The target is an anti-sigma factor antagonist from Actinomycetes.

Target sequence: MGGYELAFTMRERVAGGAITIELVGEIDILAEQQLGPRIEALAGRCRADLVIDLRGVTFLDASGLRLLLRARNRAVRCGGRLRVVRGGPRVTKVFRVVQLEAAFSWLDAPPGTGVPCGPRDGSVPA

Starting minibinder: SSEIVRAARRLMEELGMSPEMEEAFEEFKRRLEEAGEGELTEDELEDAFVDFLIDRFKDEIYA

Backbone model:
């Protein structure tokens, strides 16, 4: 009956013109309930460029898959896109076994540094 | 309801289903028909399919 510490966290960053959502821990029904509304709100922005980073995820079940698919569908319906940074082998196995890998666009690392860049290069000295 | 079944079929096609998944898909369709699921939104249908897939293959996933 002890504490109610959540087994997951979420962090948002702007990187390379995209909003990257880092998920950490166990992404289950509680995570879907608590994180879903924010993630869907971000996905629903006009032409959102959303990245969900699974590298810190230790467990993923049907709730986590529903969360990701809802975000993907919302982004697409609003003219944007969703990409997913590939997680560890256990998490990747979930997608592979149920054959949902093709439903997503995959990255090996999140885009950019998380800081909106300055000019494309240093500058041309006068 | 037929639009819901077509949406589910489109999802199956996007997955590039193996013969094993085709059998799973037919079982899913049968469940929808028996439950009278003519009122599901596309999102609700997709959620139900994901739940079905995880349940059907849980031994392989989480072994």
């Amino acid at each position: 009956m002890g504490g109610y510490e959540l087994a997951f966290t979420m962090r948002e960053r702007v990187a390379g013109g995209a909003i990257t959502i880092e998920l950490v821990g166990e992404i289950d029904i509680l995570a879907e309930q608590q994180l879903g509304p924010r993630i869907e709100a971000l996905a629903g922005r006009c032409r959102a460029d959303l990245v969900i980073d699974l590298r810190g995820v230790t467990f993923l079940d049907a709730s986590g898959l529903r969360l990701l698919l809802r975000a993907r569908n919302r982004a697409v319906r609003c003219g944007g896109r969703l990409r997913v940074v590939r997680g560890g082998p256990r998490v990747t196995k979930v997608f592979r076994v149920v054959q949902l890998e093709a439903a997503f666009s995959w990255l090996d690392a999140p885009p950019g540094t998380g800081v909106p860049c300055g000019p494309r290069d240093g500058s041309v000295p006068a | 309801s037929s639009e819901i079944v077509r949406a589910a079929r489109r999802l199956m096609e996007e997955l590039g289903m193996s013969p094993e998944m085709e059998e799973a898909f037919e079982e899913f369709k049968r469940r929808l028909e028996e439950a009278g699921e003519g009122e599901l939104t596309e999102d609700e249908l997709e959620d139900a399919f994901v739940d079905f897939l995880i349940d059907r293959f849980k031994d392989e996933i989480y072994a």

All structures and binding effects here are computed, not measured.

## Mutant 1

Problem: Binder Asp51 forms a salt bridge with target Arg66, while binder Tyr62 rests on target Phe59 and hydrogen-bonds to the Leu60 backbone. Could swapping aspartate 51 to glutamine and tyrosine 62 to valine weaken the interaction?

Solution: Yes, it likely weakens it greatly. No reliable bound structure emerges. Losing the charge, the ring or both may be responsible.

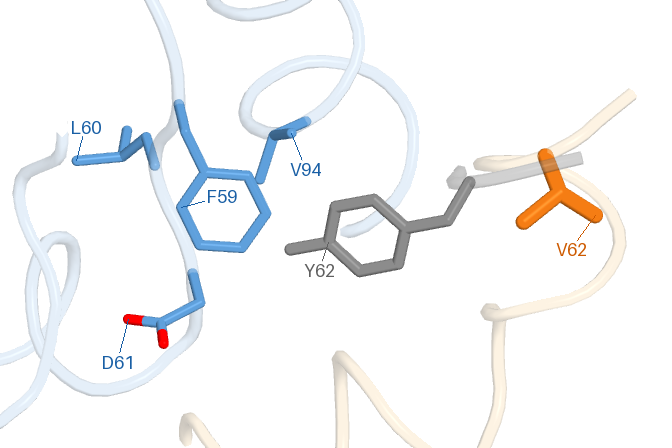
Tyrosine 62 (gray) to valine (orange), with target Phe59, Leu60, Asp61 and Val94 in blue. Throughout, dashed lines are the polar contacts of just the one model drawn; a bond that most other predictions lack is treated as absent in the text.

## Mutant 2

Problem: Binder Ile61 lies against target Val94 and Val97. Does isoleucine 61 to methionine, with aspartate 51 to serine at the salt bridge, make a better or worse binder?

Solution: A far worse one is predicted, with no dependable placement. Serine cannot supply the charge, and flexible methionine may fit the valines less well.

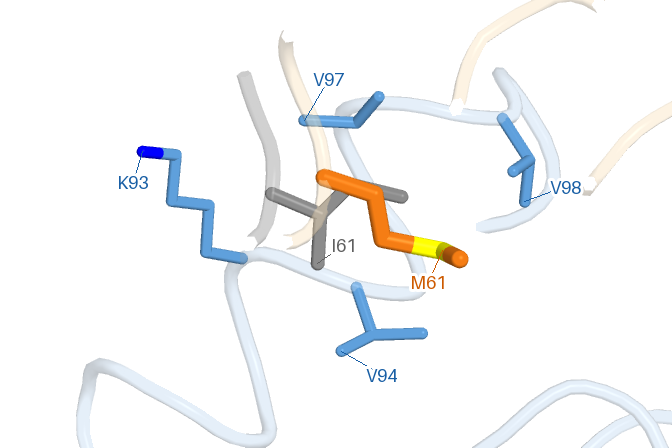
Isoleucine 61 to methionine, beside target Val94 and Val97.

## Mutant 3

Problem: Binder Phe57 and Ile61 share target Val97, and binder Tyr62 meets target Phe59. If the working design acquires phenylalanine 57 to isoleucine, isoleucine 61 to phenylalanine and tyrosine 62 to phenylalanine, which way does binding move?

Solution: Sharply downward, most likely, and the bound arrangement is uncertain. All the new residues are hydrophobic, suggesting that shape or the tyrosine hydroxyl also matters.

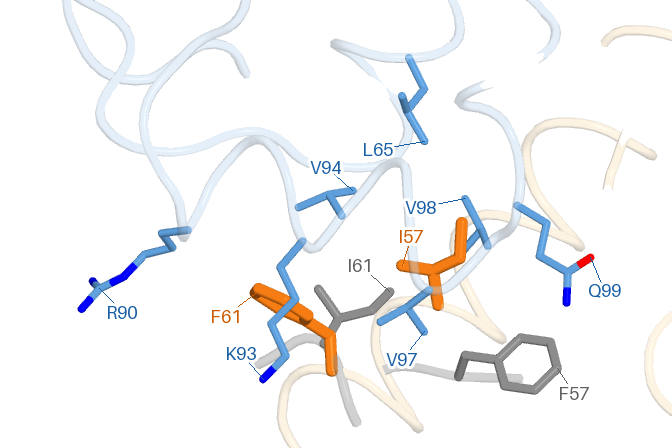
Isoleucine 61 to phenylalanine and phenylalanine 57 to isoleucine, overlaid on the earlier pose near target Val94, Val97 and Val98.

## Mutant 4

Problem: Binder Glu14 pairs with target Arg72; binder Glu46 touches target Leu69 and hydrogen-bonds to Asn73. Is glutamate 14 to alanine with glutamate 46 to leucine an improvement or a regression?

Solution: A predicted regression. Ala14 holds Arg72 only through a backbone hydrogen bond, and Leu46 keeps Leu69 but loses Asn73. Farther away, binder Tyr62 releases target Phe59 and Leu60, so the lost polar contacts may help seat the whole binder.

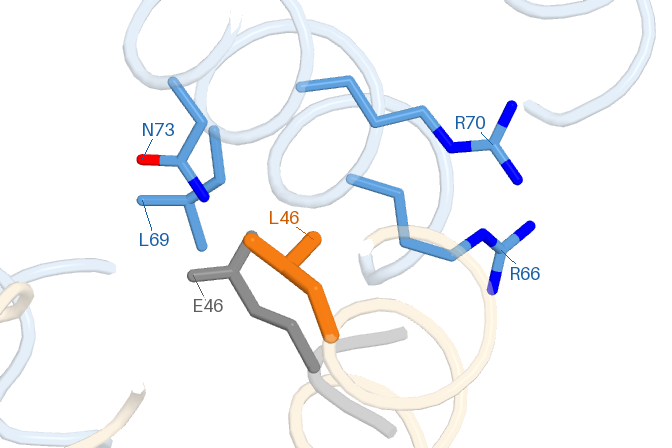
Glutamate 46 to leucine, near target Leu69 and Asn73.

## Mutant 5

Problem: Binder Met17, in a loop, grazes target Gln99, and binder Ile61 sits on the target's valines. Following methionine 17 to isoleucine and isoleucine 61 to lysine, how does binding compare?

Solution: It is predicted to be far worse, with no trustworthy complex. Placing a charge against nonpolar valines is a plausible cause.

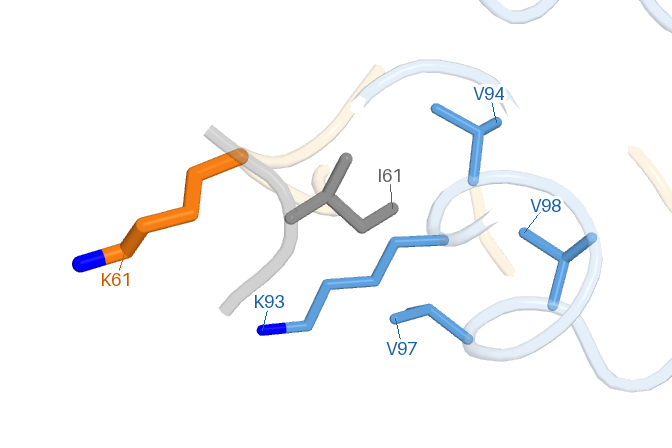
Isoleucine 61 to lysine, near target Lys93, Val94 and Val97.

## Mutant 6

Problem: On the binder's third helix, Glu46 meets target Leu69 and Asn73, and Ile54 meets target Ala62 and Leu65. Could glutamate 46 to glutamine and isoleucine 54 to valine weaken the interaction?

Solution: Unlikely; they are expected to strengthen it, and this becomes the working design. Gln46 keeps both partners, Val54 keeps only Ala62, and binder Glu20 gains a hydrogen bond to target Gln99. The smaller valine may let the binder settle differently, but neither swap is tested alone.

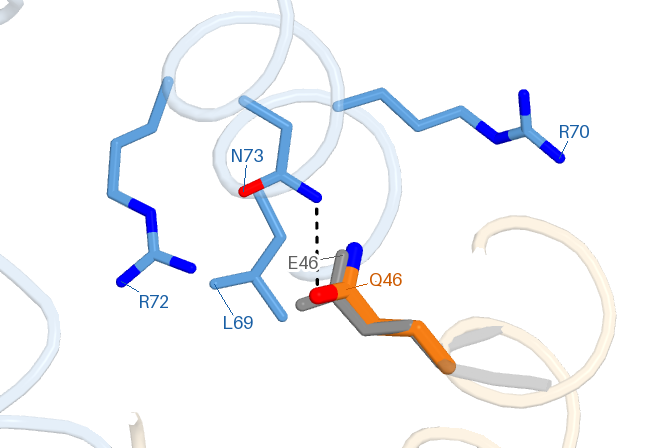
Glutamate 46 to glutamine, beside target Leu69 and Asn73.

## Mutant 7

Problem: Binder Val50 nestles among target Ala62, Leu65 and Arg66, and binder Tyr62 holds target Phe59 and Leu60. Do valine 50 to alanine and tyrosine 62 to asparagine make a better or worse binder?

Solution: A worse binder, as modelled. Ala50 only brushes its neighbors, and Asn62 has no lasting partner. New contacts elsewhere apparently cannot repay the lost packing.

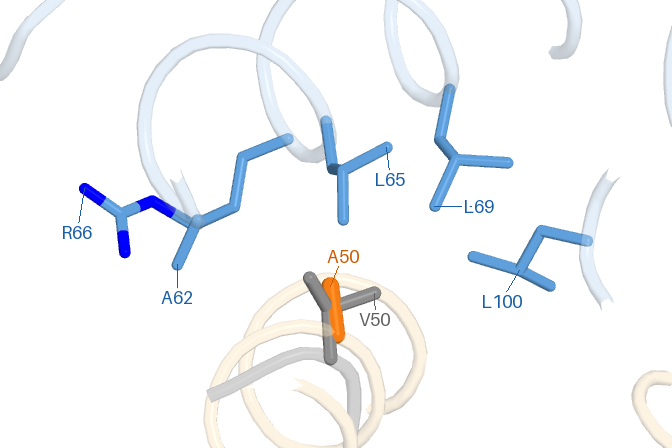
Valine 50 to alanine, among target Ala62, Leu65 and Arg66.

## Mutant 8

Problem: Binder Glu14 now grazes target Arg72, binder Met17 lacks a steady partner, and binder Asp43 pairs with target Arg70 and Arg77. With glutamate 14 to aspartate, methionine 17 to isoleucine and aspartate 43 to glutamine, where does binding move?

Solution: Probably nowhere; the prediction stays flat, and the swaps are not kept. Asp14 forms a salt bridge with Arg72 and Ile17 reaches target Leu100, but Gln43 loses its salt bridges. Gains and losses may cancel.

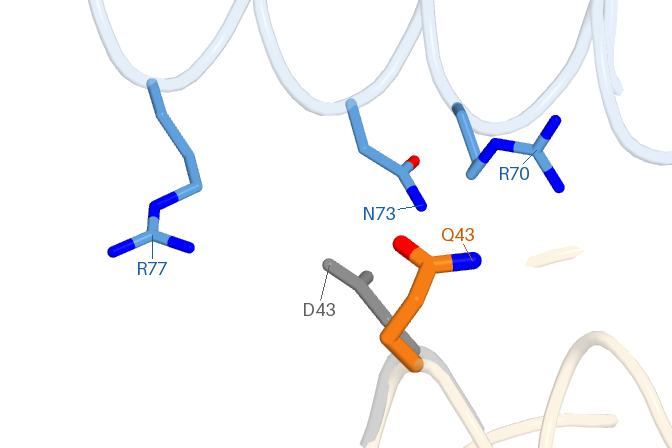
Aspartate 43 to glutamine, near target Arg70 and Arg77.

## Mutant 9

Problem: Binder Glu44 skims target Arg70, while binder Asp47 forms a salt bridge with it and touches target Arg66. Is glutamate 44 to tryptophan with aspartate 47 to asparagine an improvement or a regression?

Solution: A computed regression. Trp44 finds no stable contact, and Asn47 keeps only Arg66. Removing acids opposite these arginines probably costs electrostatic attraction.

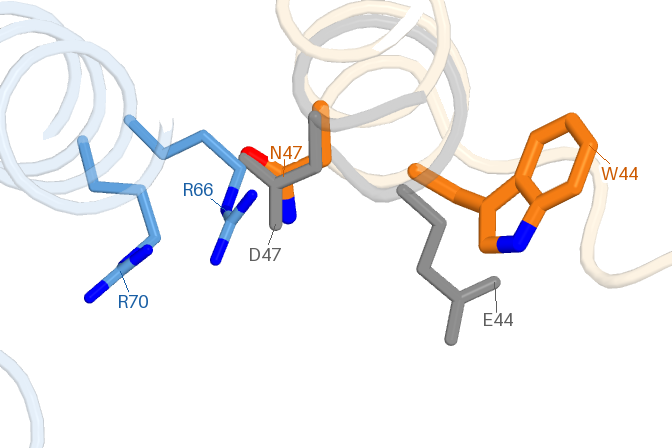
Aspartate 47 to asparagine and glutamate 44 to tryptophan, with target Arg66 and Arg70.

## Mutant 10

Problem: Binder Glu14 and Asp43 face target arginines, and binder Val50 sits against target Ala62, Leu65 and Arg66. Following glutamate 14 to glutamine, aspartate 43 to glutamate and valine 50 to phenylalanine, how does the binder compare?

Solution: It is expected to bind far worse and cannot be placed reliably. The ring may be too bulky for valine's niche, though the other swaps could contribute.

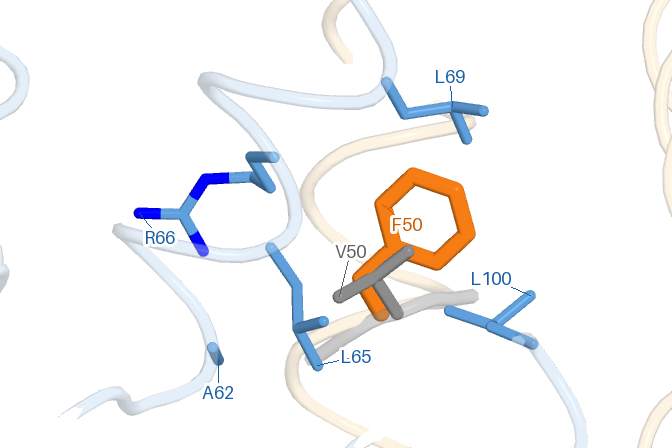
Valine 50 to phenylalanine, among target Ala62, Leu65, Arg66 and Leu69.

## Mutant 11

Problem: Binder Gln46 hydrogen-bonds to target Asn73, and binder Val50 leans on target Leu65 and its neighbors. Could glutamine 46 to methionine and valine 50 to isoleucine weaken the interaction?

Solution: Yes, weaker binding is predicted. Ile50 adds contact with target Leu69, but Met46 loses Asn73. That loss, or crowding at position 50, may outweigh the extra packing.

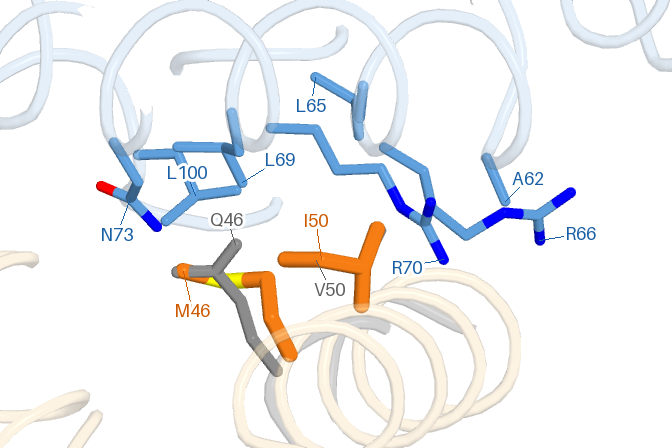
Valine 50 to isoleucine and glutamine 46 to methionine, near target Leu65, Leu69 and Asn73.

## Mutant 12

Problem: Binder Gln46 meets target Leu69 and Asn73, and binder Phe57 covers target Val97. Do glutamine 46 to arginine and phenylalanine 57 to tyrosine make a better or worse binder?

Solution: Neither; predicted binding stays comparable, and the working design stands. Arg46 touches both partners without the hydrogen bond, and Tyr57 adds target Val98. Staying in contact with Asn73 and keeping a ring at 57 may suffice.

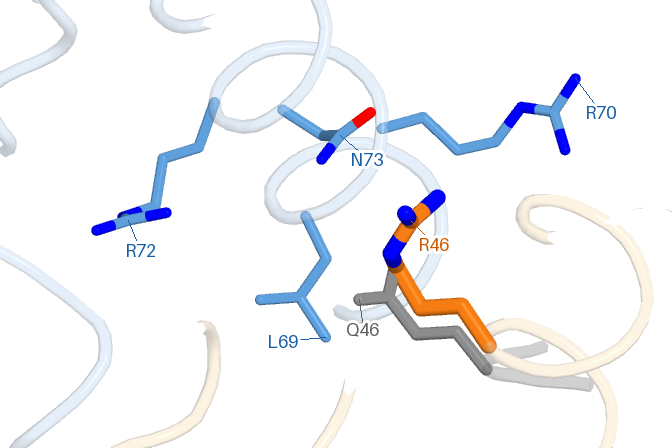
Glutamine 46 to arginine, beside target Leu69 and Asn73.

## Mutant 13

Problem: Binder Val5 has no steady target contact, while binder Glu14 and Ala63 graze target Arg72 and Lys93, respectively. If the working design acquires valine 5 to glycine, glutamate 14 to aspartate and alanine 63 to asparagine, which way does binding move?

Solution: Upward, by prediction, and all three swaps join the working design. Asp14 engages Arg72 through a salt bridge and a backbone hydrogen bond, while Gly5 and Asn63 add no contacts. The shorter acid may help, with its benefit offset in mutant 8, but it is never isolated.

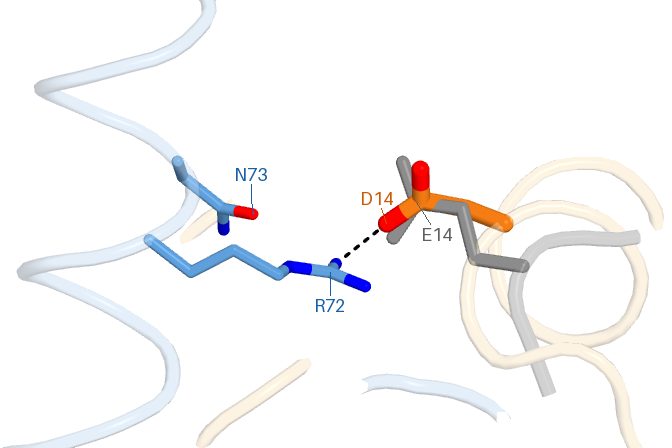
Glutamate 14 to aspartate, with target Arg72 and Asn73.

## Mutant 14

Problem: Binder Asp47 pairs with target Arg70, binder Glu60 meets target Lys93 and Val97, and binder Ile61 covers target Val94 and Val97. Are aspartate 47 to serine, glutamate 60 to glutamine and isoleucine 61 to glutamine together an improvement or a regression?

Solution: A large predicted regression, leaving no credible bound structure. The swaps plausibly sacrifice a salt bridge and hydrophobic packing at once.

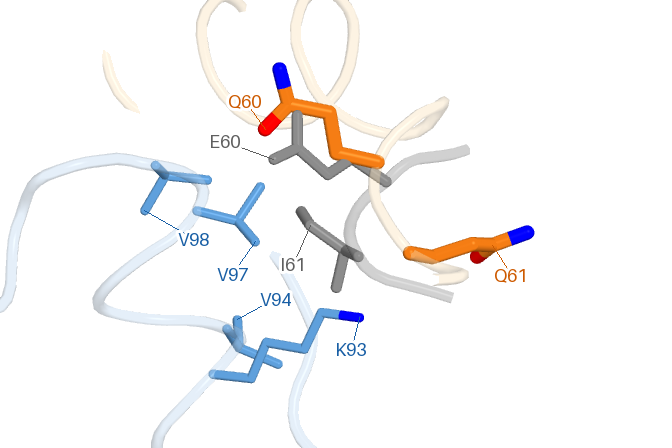
Isoleucine 61 to glutamine and glutamate 60 to glutamine, near target Lys93, Val94 and Val97.

## Mutant 15

Problem: Binder Leu53, Phe57 and Tyr62 rest on target Val98, Val97 and Phe59, respectively. Following leucine 53 to lysine, phenylalanine 57 to leucine and tyrosine 62 to arginine, how does binding compare?

Solution: It is modelled as far worse. Lys53 hydrogen-bonds to target Gln99 and the Val98 backbone, and Leu57 touches both valines, but Arg62 has no lasting contact. The new bonds probably cannot offset lost aromatic packing and a charge beside a nonpolar patch.

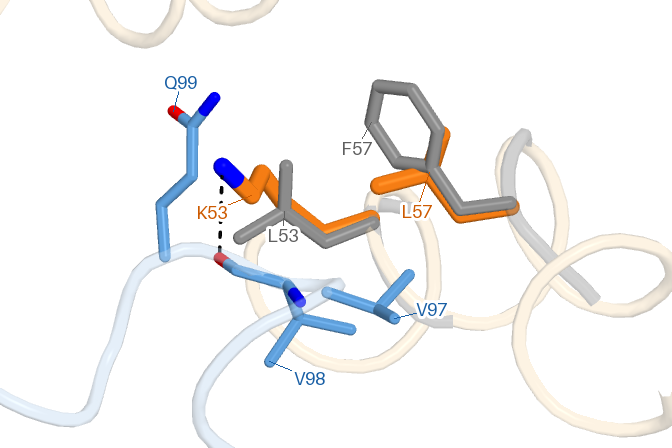
Leucine 53 to lysine and phenylalanine 57 to leucine, with target Val97, Val98 and Gln99.

## Mutant 16

Problem: Binder Ile4 has no steady target contact, and binder Met17 now lies against target Gln99. Could isoleucine 4 to leucine and methionine 17 to isoleucine weaken the interaction?

Solution: Unlikely; it is expected to stay similar, and neither swap is kept. Leu4 remains unengaged, Ile17 only skims the target, and binder Met21 gains target Val98, perhaps compensating.

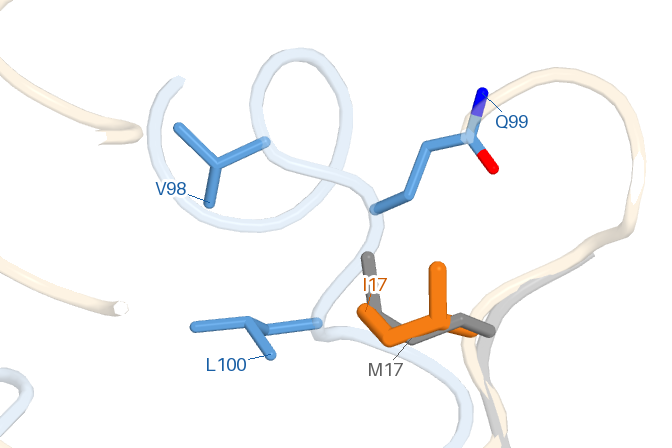
Methionine 17 to isoleucine, near target Val98, Gln99 and Leu100.

## What the target wants

The best predicted design is mutant 13, which carries valine 5 to glycine, glutamate 14 to aspartate, glutamate 46 to glutamine, isoleucine 54 to valine and alanine 63 to asparagine.

Final sequence: SSEIGRAARRLMEDLGMSPEMEEAFEEFKRRLEEAGEGELTEDELQDAFVDFLVDRFKDEIYN

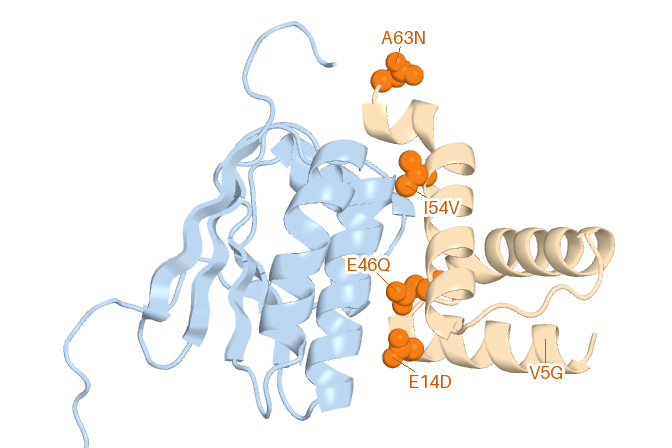
The final complex, with the target pale blue, the binder pale orange and side chains that differ from the start as orange spheres.

The predictions favor an interface carried mainly by the binder's third helix, with acids facing the target's arginines: binder Asp43, Asp47 and Asp51 opposite target Arg77, Arg70 and Arg66, joined by Asp14 from the first helix opposite target Arg72. Binder position 46 does best with a polar side chain that reaches target Asn73, such as glutamine.

Farther along the binder, they favor closely fitted hydrophobic residues: valines at 50 and 54, Leu53, an aromatic ring at 57, Ile61 on the target's valines and Tyr62 on target Phe59. They disfavor resizing Val50, neutralizing Asp47 or Asp51, and putting charges on the nonpolar patch. Every mutant that replaces Ile61 or Tyr62 is predicted to bind worse, although swaps always come in groups, so each preference remains an inference.